The target is actin-related protein 2/3 complex subunit 5 from Rhizoctonia solani.

Target sequence: MADTAFRKIDVDKLEEDVLLATDLYDPDPRGPDGALADAKAKTAQVRTALSKGDTQGALSLILTDPPYGAEAEEAKAVTTSSVFLVLASTKAVDIPNILLSLESEQHDTLMKYLYKGMALQNESTVEVNSSVLLTWHEKLTELAGTGCIVRVMTDRRVV

Starting nanobody (VHH), numbered sequentially rather than by an antibody scheme: EVQLVESGGGLVQPGGSLTLSCAASGFTFSRYVMAWYRQAPGKKRELVAGIHRSGGTIYMDSVKGRFTISRDNAKNSVYLQMNSLRAEDTAVYYCARINKNKSTGRFYKHWGQGTLVTVSS

Co-folded model of the target and the binder:
């Protein structure tokens, strides 16, 4: 009867000592097909917003509920391309006003995509200029602070 | 009713300083992003500085290092300290609360009446 709840709290040991790699991240509740459908719908809306000059609305939309699940790789690719399109389509003078209108969670999500874009530069699959990424990173760091960077660097969820 | 009342504008020589104040009422001040905009004659109204509800700040490049935005949530007030003023800073300065329409994702602003800053010898 001794139980044992305190012994099960040992952070270095579980009753089942092995977790599968796929257990490290929560699945996307939409499933891979749902996440992809959402990403494609948002991309169409992003392109519509950009054709009207509404870069703020485009960015706010695409930074909402991003695909995180390991099984959602096609949704991640679609969303990433859509984010980069918005970043490249934005005049530098408009960036501060756009960032002010975003929620703090969207700042963190944007920072994840900026670091993803910088990592992709090294793989020669770049869809966006590195100077664009660095300009957004500079302005976002100014507004959101280094705490945003730390949160993004330590968050296990990958966009 | 949302109200934003600016004060502190006036005539100042180049190199001088002013502090603008904005007293806010009619809403839960601490929950909103606040900003200062300015409009010079013949120009569009432009962002000068913004302060997020988390306390983060951002500035237009031409005022960085010279202007400081701050807020006091206990006094429902936002401030703009303007130092090293130049003739190019002459404008009507507006306090703004930044809002977002949740259904459309578009932002809009609630404006104060503005306060004139003139930088002239």
């Amino acid at each position: 009867m001794a139980d044992t709840a305190f012994r099960k709290i040992d952070v270095d040991k579980l009753e089942e000592d092995v977790l599968l790699a796929t257990d490290l991240y929560d699945p996307d509740p939409r499933g891979p097909d749902g996440a992809l459908a959402d990403a494609k719908a948002k991309t169409a809306q992003v392109r519509t917003a950009l054709s009207k000059g509404d870069t703020q609305g485009a960015l706010s939309l695409i930074l909402t509920d991003p695909p995180y699940g390991a099984e959602a790789e096609e949704a991640k690719a679609v969303t990433t391309s859509s984010v980069f399109l918005v970043l490249a389509s934005t005049k530098a003078v408009d960036i501060p006003n756009i960032l002010l209108s975003l929620e703090s969670e969207q700042h963190d999500t944007l920072m994840k995509y900026l670091y993803k874009g910088m990592a992709l530069q090294n793989e020669s699959t770049v869809e966006v200029n590195s100077s664009v990424l660095l300009t957004w990173h500079e302005k976002l760091t100014e507004l959101a602070g280094t705490g945003c960077i730390v949160r993004v660097m330590t968050d296990r969820r990958v966009v | 009713e949302v109200q934003l009342v600016e004060s502190g504008g006036g005539l100042v020589q180049p190199g001088g300083s002013l502090t603008l104040s904005c007293a806010a009422s009619g809403f839960t001040f601490s929950r909103y992003v606040m900003a200062w905009y300015r409009q010079a004659p013949g120009k569009k109204r432009e962002l000068v500085a913004g302060i997020h509800r988390s306390g983060g700040t951002i500035y237009m490049d031409s005022v960085k290092g010279r202007f400081t935005i701050s807020r006091d949530n206990a006094k429902n007030s936002v401030y703009l300290q303007m130092n090293s003023l130049r003739a190019e800073d002459t404008a009507v300065y507006y306090c703004a609360r930044i809002n977002k329409n949740k259904s459309t994702g578009r932002f809009y602003k609630h404006w104060g009446q503005g306060t004139l800053v003139t930088v002239s010898s």

All structures and binding outcomes described here are predictions from a computed model of the interface, not measurements.

## Mutant T57E

T57, in the binder's CDR2, makes only glancing contact with target E142 and L143. Replacing it with glutamate is predicted to be neutral, and the starting design remains the parent sequence. E57 brushes the same target residues. A new negative charge near target E142 carries no apparent cost, which suggests that the side chain is not held close to that carboxylate.

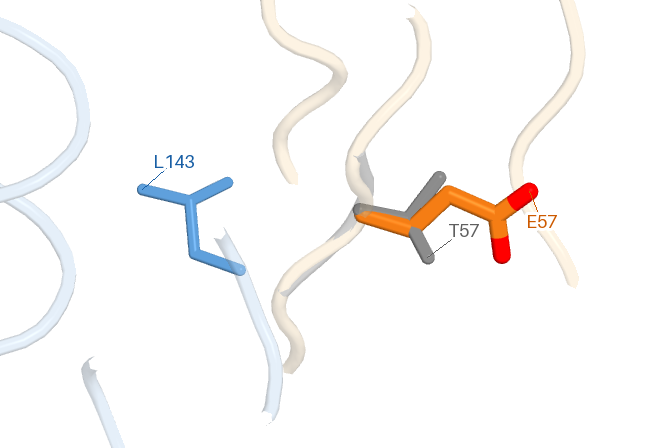
Close-up of T57E, with the old side chain in gray, the new one in orange and target L143 in blue. Each close-up shows one of several predicted models, with close polar atoms joined by dashes; a bond that most other predictions lack is treated as absent in the text.

## Mutant G56L

The neighboring CDR2 residue, G56, lightly touches target L143. With leucine in its place, the mutant comes out far behind in the prediction and is set aside. The model yields no reliable bound arrangement, so new contacts cannot be assigned. Glycine may be needed because there is little room for a side chain, or because the loop adopts a backbone shape that other residues tolerate poorly.

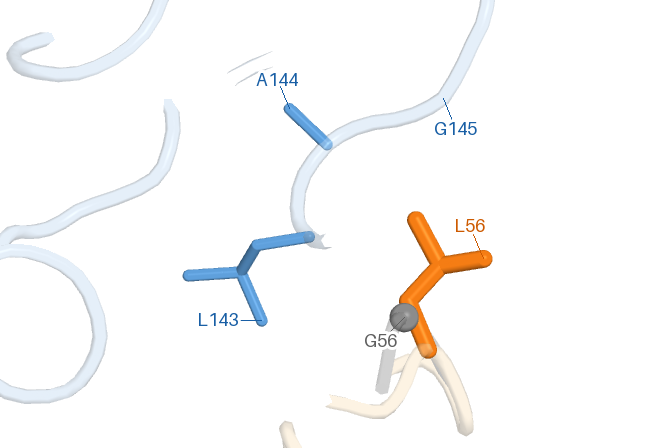
G56L is shown with target L143, A144 and G145.

## Mutant K100L

Binder K100, in CDR3, grazes target S60 and Q106. Its mutation to leucine is expected to hurt, so lysine stays. The leucine lies near target Q56, S60, S101, E103 and Q106 without packing firmly against any of them. These surroundings are polar, and a hydrophobic side chain probably finds little there to bury itself against.

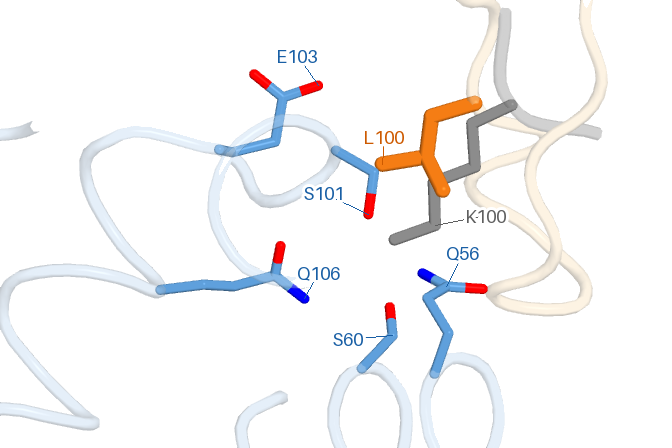
K100L is shown among target Q56, S60, S101, E103 and Q106.

## Mutant H52F

H52, in the binder's CDR2, hydrogen-bonds to the backbone of target L102 and rests against target H107. Phenylalanine here is predicted to be strongly deleterious, and the parent sequence is kept. The mutant cannot be placed on the target with confidence. Phenylalanine preserves a flat ring but lacks the nitrogens of histidine, so the likely cause is loss of the hydrogen bond, perhaps compounded by the larger ring.

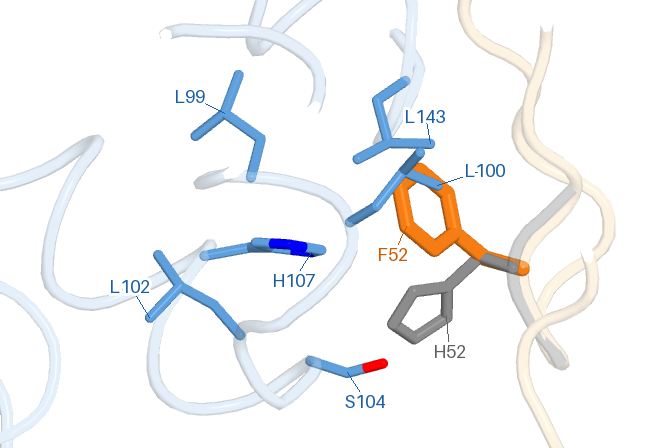
H52F is overlaid on the parent pose, with target L99, L100, L102, S104, H107 and L143.

## Mutant I58D

Binder I58, also in CDR2, nestles among target P96, L100, K139, E142 and L143. The aspartate mutant scores far below the parent sequence and is dropped. No dependable complex emerges for it. In the parent arrangement, aspartate would bury a charge against proline and leucine side chains and close to the acidic target E142, a plausible reason for so large a loss.

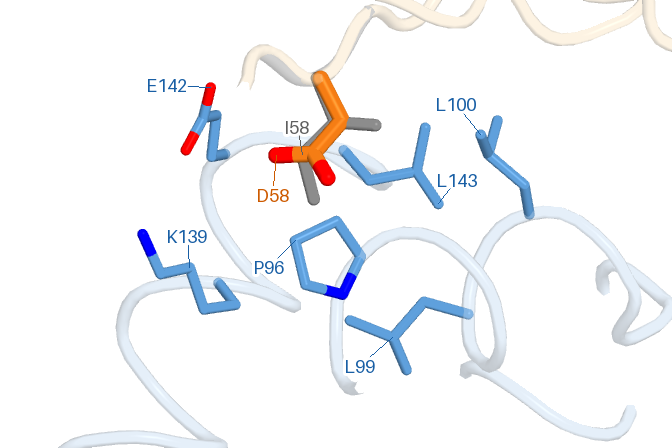
I58D is overlaid on the parent pose, with target P96, L99, L100, K139, E142 and L143.

## Mutant R53K

R53, in the binder's CDR2, forms a salt bridge with target E103. Exchanging it for lysine has a positive predicted effect, and R53K joins the parent sequence. K53 makes the same salt bridge, so the contacts do not explain the gain. The slimmer lysine may simply fit this charge pair more easily than the broad guanidinium group of arginine.

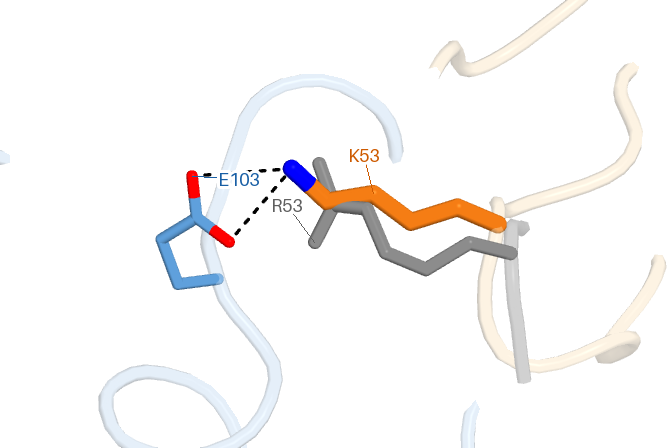
R53K is shown with target E103.

## Mutant F107T

In CDR3, binder F107 lies against target Q56 and S101. The threonine mutant comes out ahead in the prediction and becomes the parent sequence. T107 keeps the packing with both residues, and its backbone now hydrogen-bonds to target Q56. A small polar side chain probably suits this polar patch better than a phenyl ring and may let the loop settle closer.

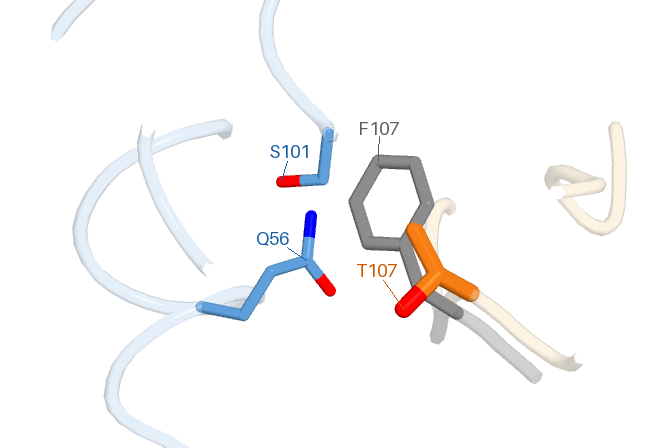
F107T is shown with target Q56 and S101.

## Mutant I58H

This mutation puts histidine in place of binder I58, the CDR2 residue seated against target P96, L100, K139, E142 and L143. The predicted effect is strongly negative, and isoleucine is retained. As with aspartate, the model finds no convincing binding mode. Histidine is largely uncharged, so the two results together suggest that the site needs an aliphatic side chain of suitable shape, and that avoiding charge is not enough.

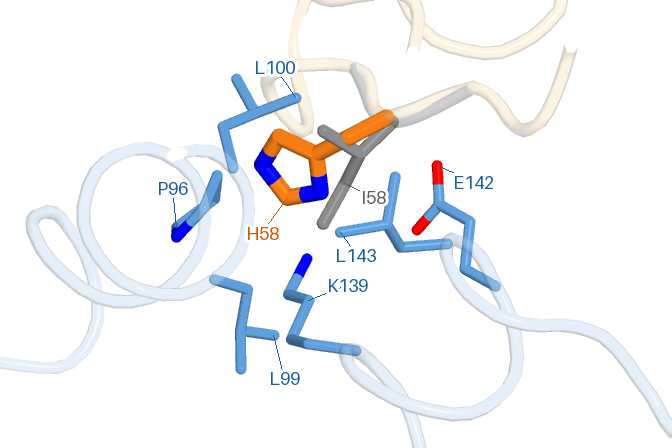
I58H is superimposed on the parent pose, with target P96, L99, L100, K139, E142 and L143.

## Mutant T107H

Binder T107 contacts target Q56 and S101 and bonds to Q56 through its backbone. With histidine at this CDR3 position, the mutant scores below the parent sequence and is not carried forward. The histidine still packs against both residues, and it hydrogen-bonds to target Q56 and the backbone of target S101. These contacts look favorable and do not account for the loss, but the return of a bulky ring may.

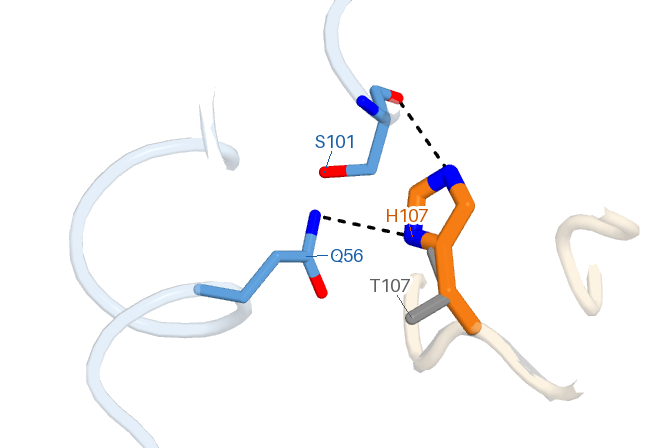
T107H is shown beside target Q56 and S101.

## Mutant G105L

G105, in the binder's CDR3, has only a marginal contact with target Q56. The leucine mutant comes out level in the prediction, so glycine stays. L105 packs against target S60 and L61 and makes a backbone hydrogen bond to target Q56, while binder R106 now lies near the similarly charged target K52. That repulsion, or the loss of glycine's flexibility, may cancel what the new contacts offer.

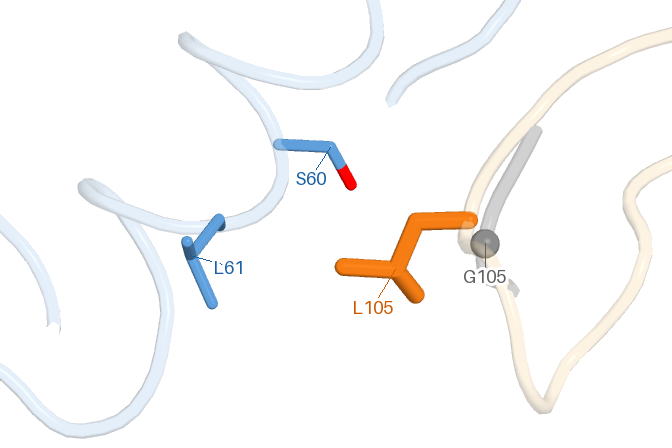
G105L is shown with target S60 and L61.

## Mutant T107Y

Here tyrosine replaces binder T107, which sits against target Q56 and S101 with a backbone hydrogen bond to the former. The mutation is predicted to be deleterious, and threonine remains. Y107 keeps the packing and hydrogen-bonds to target N97, and binder I98 gains contact with target S101, but the backbone bond is gone. Phenylalanine, histidine and tyrosine all trail threonine, which suggests that a ring here keeps CDR3 from its best fit.

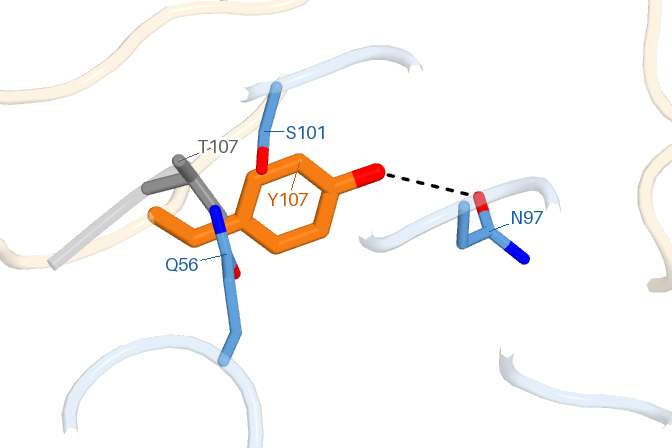
T107Y is shown with target Q56, N97 and S101.

## Mutant I98Y

Binder I98, near the start of CDR3, leans on target L100. Mutation to tyrosine is expected to help, and I98Y is added to the parent sequence. Y98 spreads across target N97, L100 and S101 and hydrogen-bonds to N97, while binder K109 gains its own hydrogen bond to that asparagine. The benefit probably arises because tyrosine can cover more of this helix face while also satisfying a polar group on it.

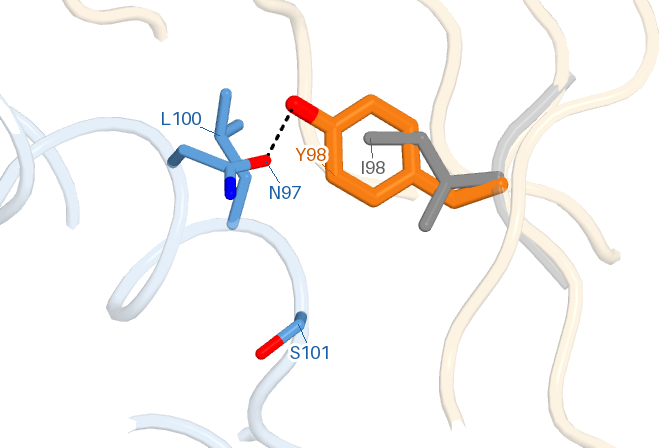
I98Y is shown with target N97, L100 and S101.

## Mutant K100S

In the current parent sequence, CDR3 residue K100 only skims target S101. Shortening it to serine is predicted to be neutral, and the mutation is not adopted. The serine makes no persistent contact with the target. Lysine therefore seems to contribute little here, and the earlier loss with leucine more likely reflects a poorly placed hydrophobic group than a missing charge, although that mutant had a different parent.

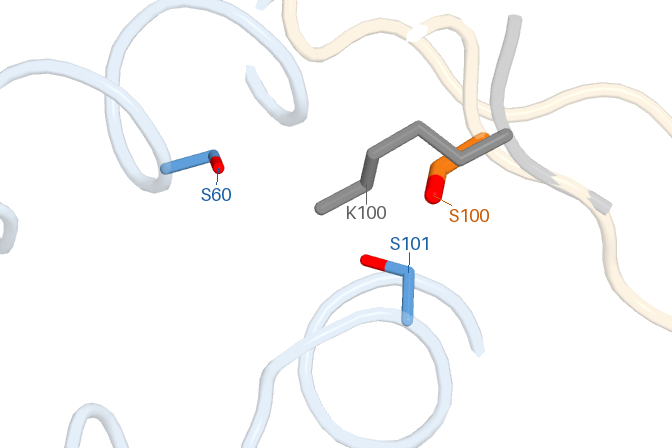
K100S is shown with target S60 and S101.

## Mutant Y98L

Binder Y98 covers target N97, L100 and S101 and hydrogen-bonds to N97. With leucine at this CDR3 position, the mutant comes out behind in the prediction, so tyrosine is kept. L98 packs only against target L100, as isoleucine did, and the bond between binder K109 and target N97 disappears. An aliphatic side chain apparently serves the hydrophobic part of this site but neglects the polar part.

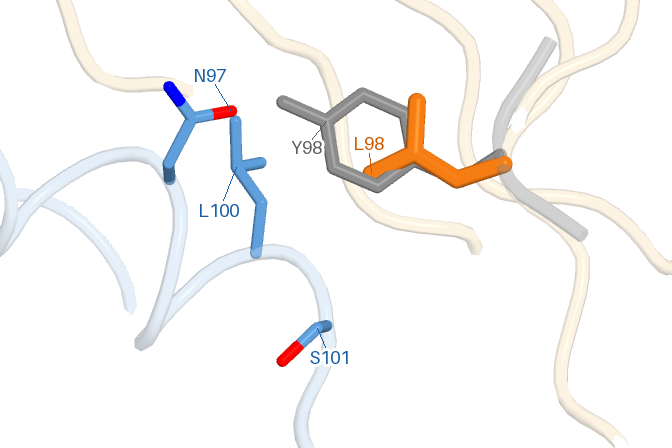
Y98L is shown beside target N97, L100 and S101.

## Mutant T57L

Binder T57 lies at the fringe of the CDR2 contact, just within reach of target E142 and L143. The leucine mutant scores about the same as the parent sequence, which stays unchanged. L57 touches those residues just as lightly. Although target L143 is a potential hydrophobic partner, the side chain does not appear to be oriented to use it.

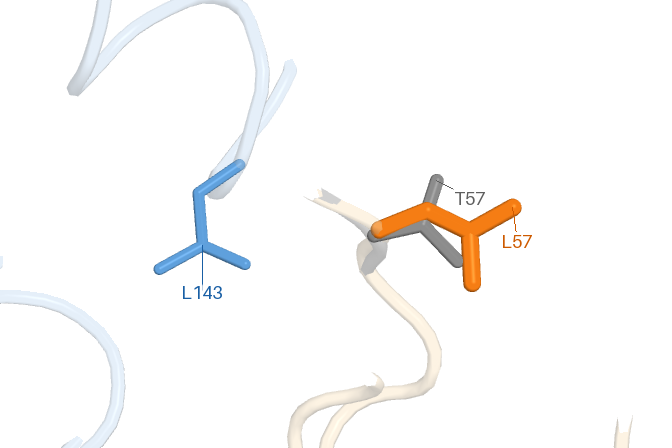
T57L is shown with target L143.

## Mutant T57M

Methionine now replaces the same binder threonine, with its faint contacts to target E142 and L143. The predicted effect is negligible, and T57 is retained. Even this long, flexible side chain engages those residues no more closely. With glutamate, leucine and methionine all tolerated, position 57 probably faces mostly toward solvent.

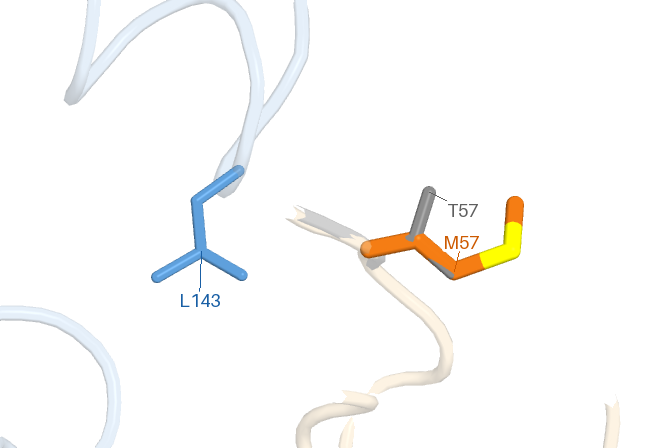
T57M is shown with target L143.

## Mutant G50L

G50, at the start of the binder's CDR2, makes slight contact with target L100. Leucine here is expected to hurt severely, and the parent sequence stands. The model gives no trustworthy placement of the mutant. Target L100 is already surrounded by binder V33, L47, I58 and Y98, so the absence of a side chain at position 50 probably provides the space it occupies.

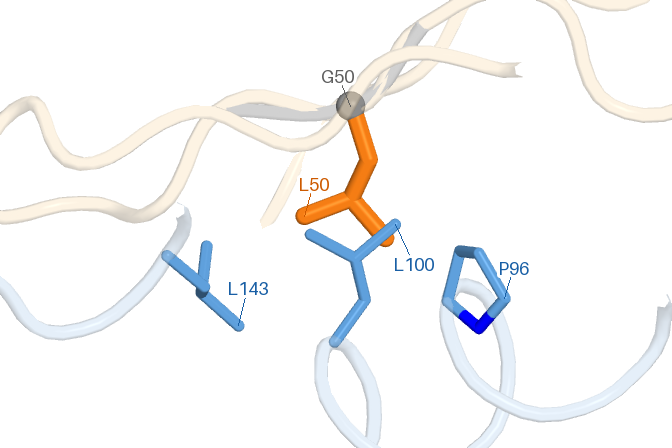
G50L is overlaid on the parent pose, with target P96, L100 and L143.

## Mutant Y98T

This CDR3 mutation substitutes threonine for binder Y98, which lies along target N97, L100 and S101 and bonds to N97. The mutant scores below the parent sequence and is discarded. T98 has no lasting contact with the target. In addition, binder T107 loses its packing against target S101, and binder K109 loses its hydrogen bond to target N97. Threonine seems too short to reach the helix, whereas tyrosine may also help position nearby CDR3 residues.

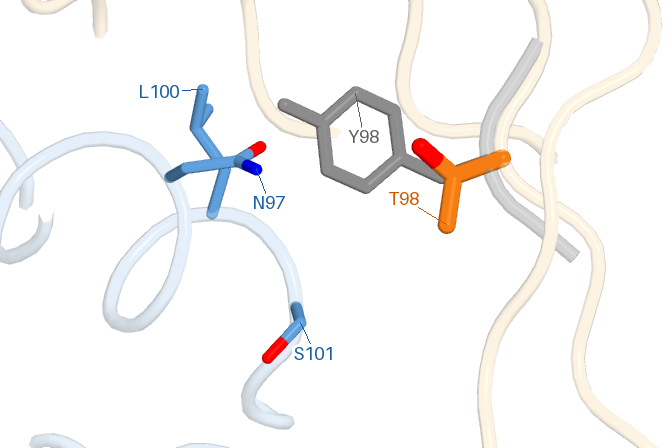
Y98T is shown with target N97, L100 and S101.

## The best design

The best design carries R53K+F107T+I98Y. It comes out far ahead of the starting nanobody in the prediction, and its interface is modeled with confidence.

Final sequence: EVQLVESGGGLVQPGGSLTLSCAASGFTFSRYVMAWYRQAPGKKRELVAGIHKSGGTIYMDSVKGRFTISRDNAKNSVYLQMNSLRAEDTAVYYCARYNKNKSTGRTYKHWGQGTLVTVSS

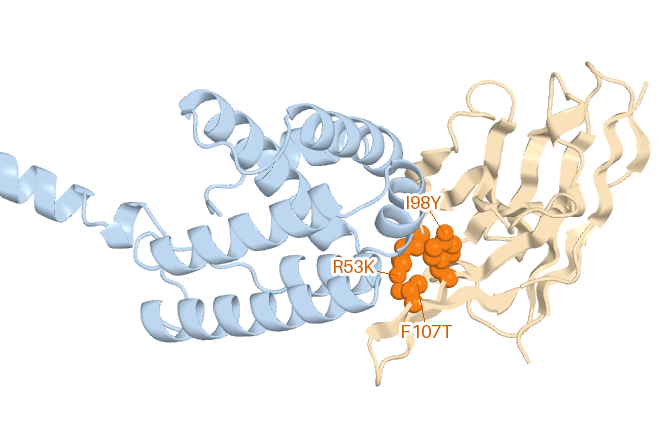
The whole final complex is shown with the target in pale blue, the binder in pale orange and the side chains that differ from the start as orange spheres.

## What the predictions favor

The predictions favor a binder that encloses target L100 in a close-fitting, largely hydrophobic surface, supplied here by V33, L47, H52, I58 and Y98. Binder position 58 also spans target P96, K139, E142 and L143, and aliphatic isoleucine is strongly preferred there to aspartate or histidine. Positions 52 and 98 favor rings that can also form hydrogen bonds: histidine to the backbone of target L102, and tyrosine to target N97.

Polar contacts surround this core. Binder Y37 and K109 hydrogen-bond to target N97, and lysine is preferred to arginine at position 53 opposite target E103. Binder D61 pairs with target K139, while binder K64 and the backbone of Y59 engage target E142, although K64 also lies near the like charge of K139. Of these binder positions, only 53 is varied, so the importance of the others is inferred from the model alone. At binder position 107, the small threonine is favored. In the final complex it rests against target S101, without its earlier hydrogen bond to target Q56.

The predictions argue against bulk at binder G50 and G56, phenylalanine at 52, polar or charged residues at 58, smaller nonaromatic residues at 98, leucine at 100 and aromatic rings at 107. Position 57 tolerates varied side chains without gain, and position 105 likewise accepts leucine. Contacts alone are an incomplete guide to predicted binding at this site, since a glycine that hardly meets the target can be critical, and a side chain that adds hydrogen bonds can still fit less well.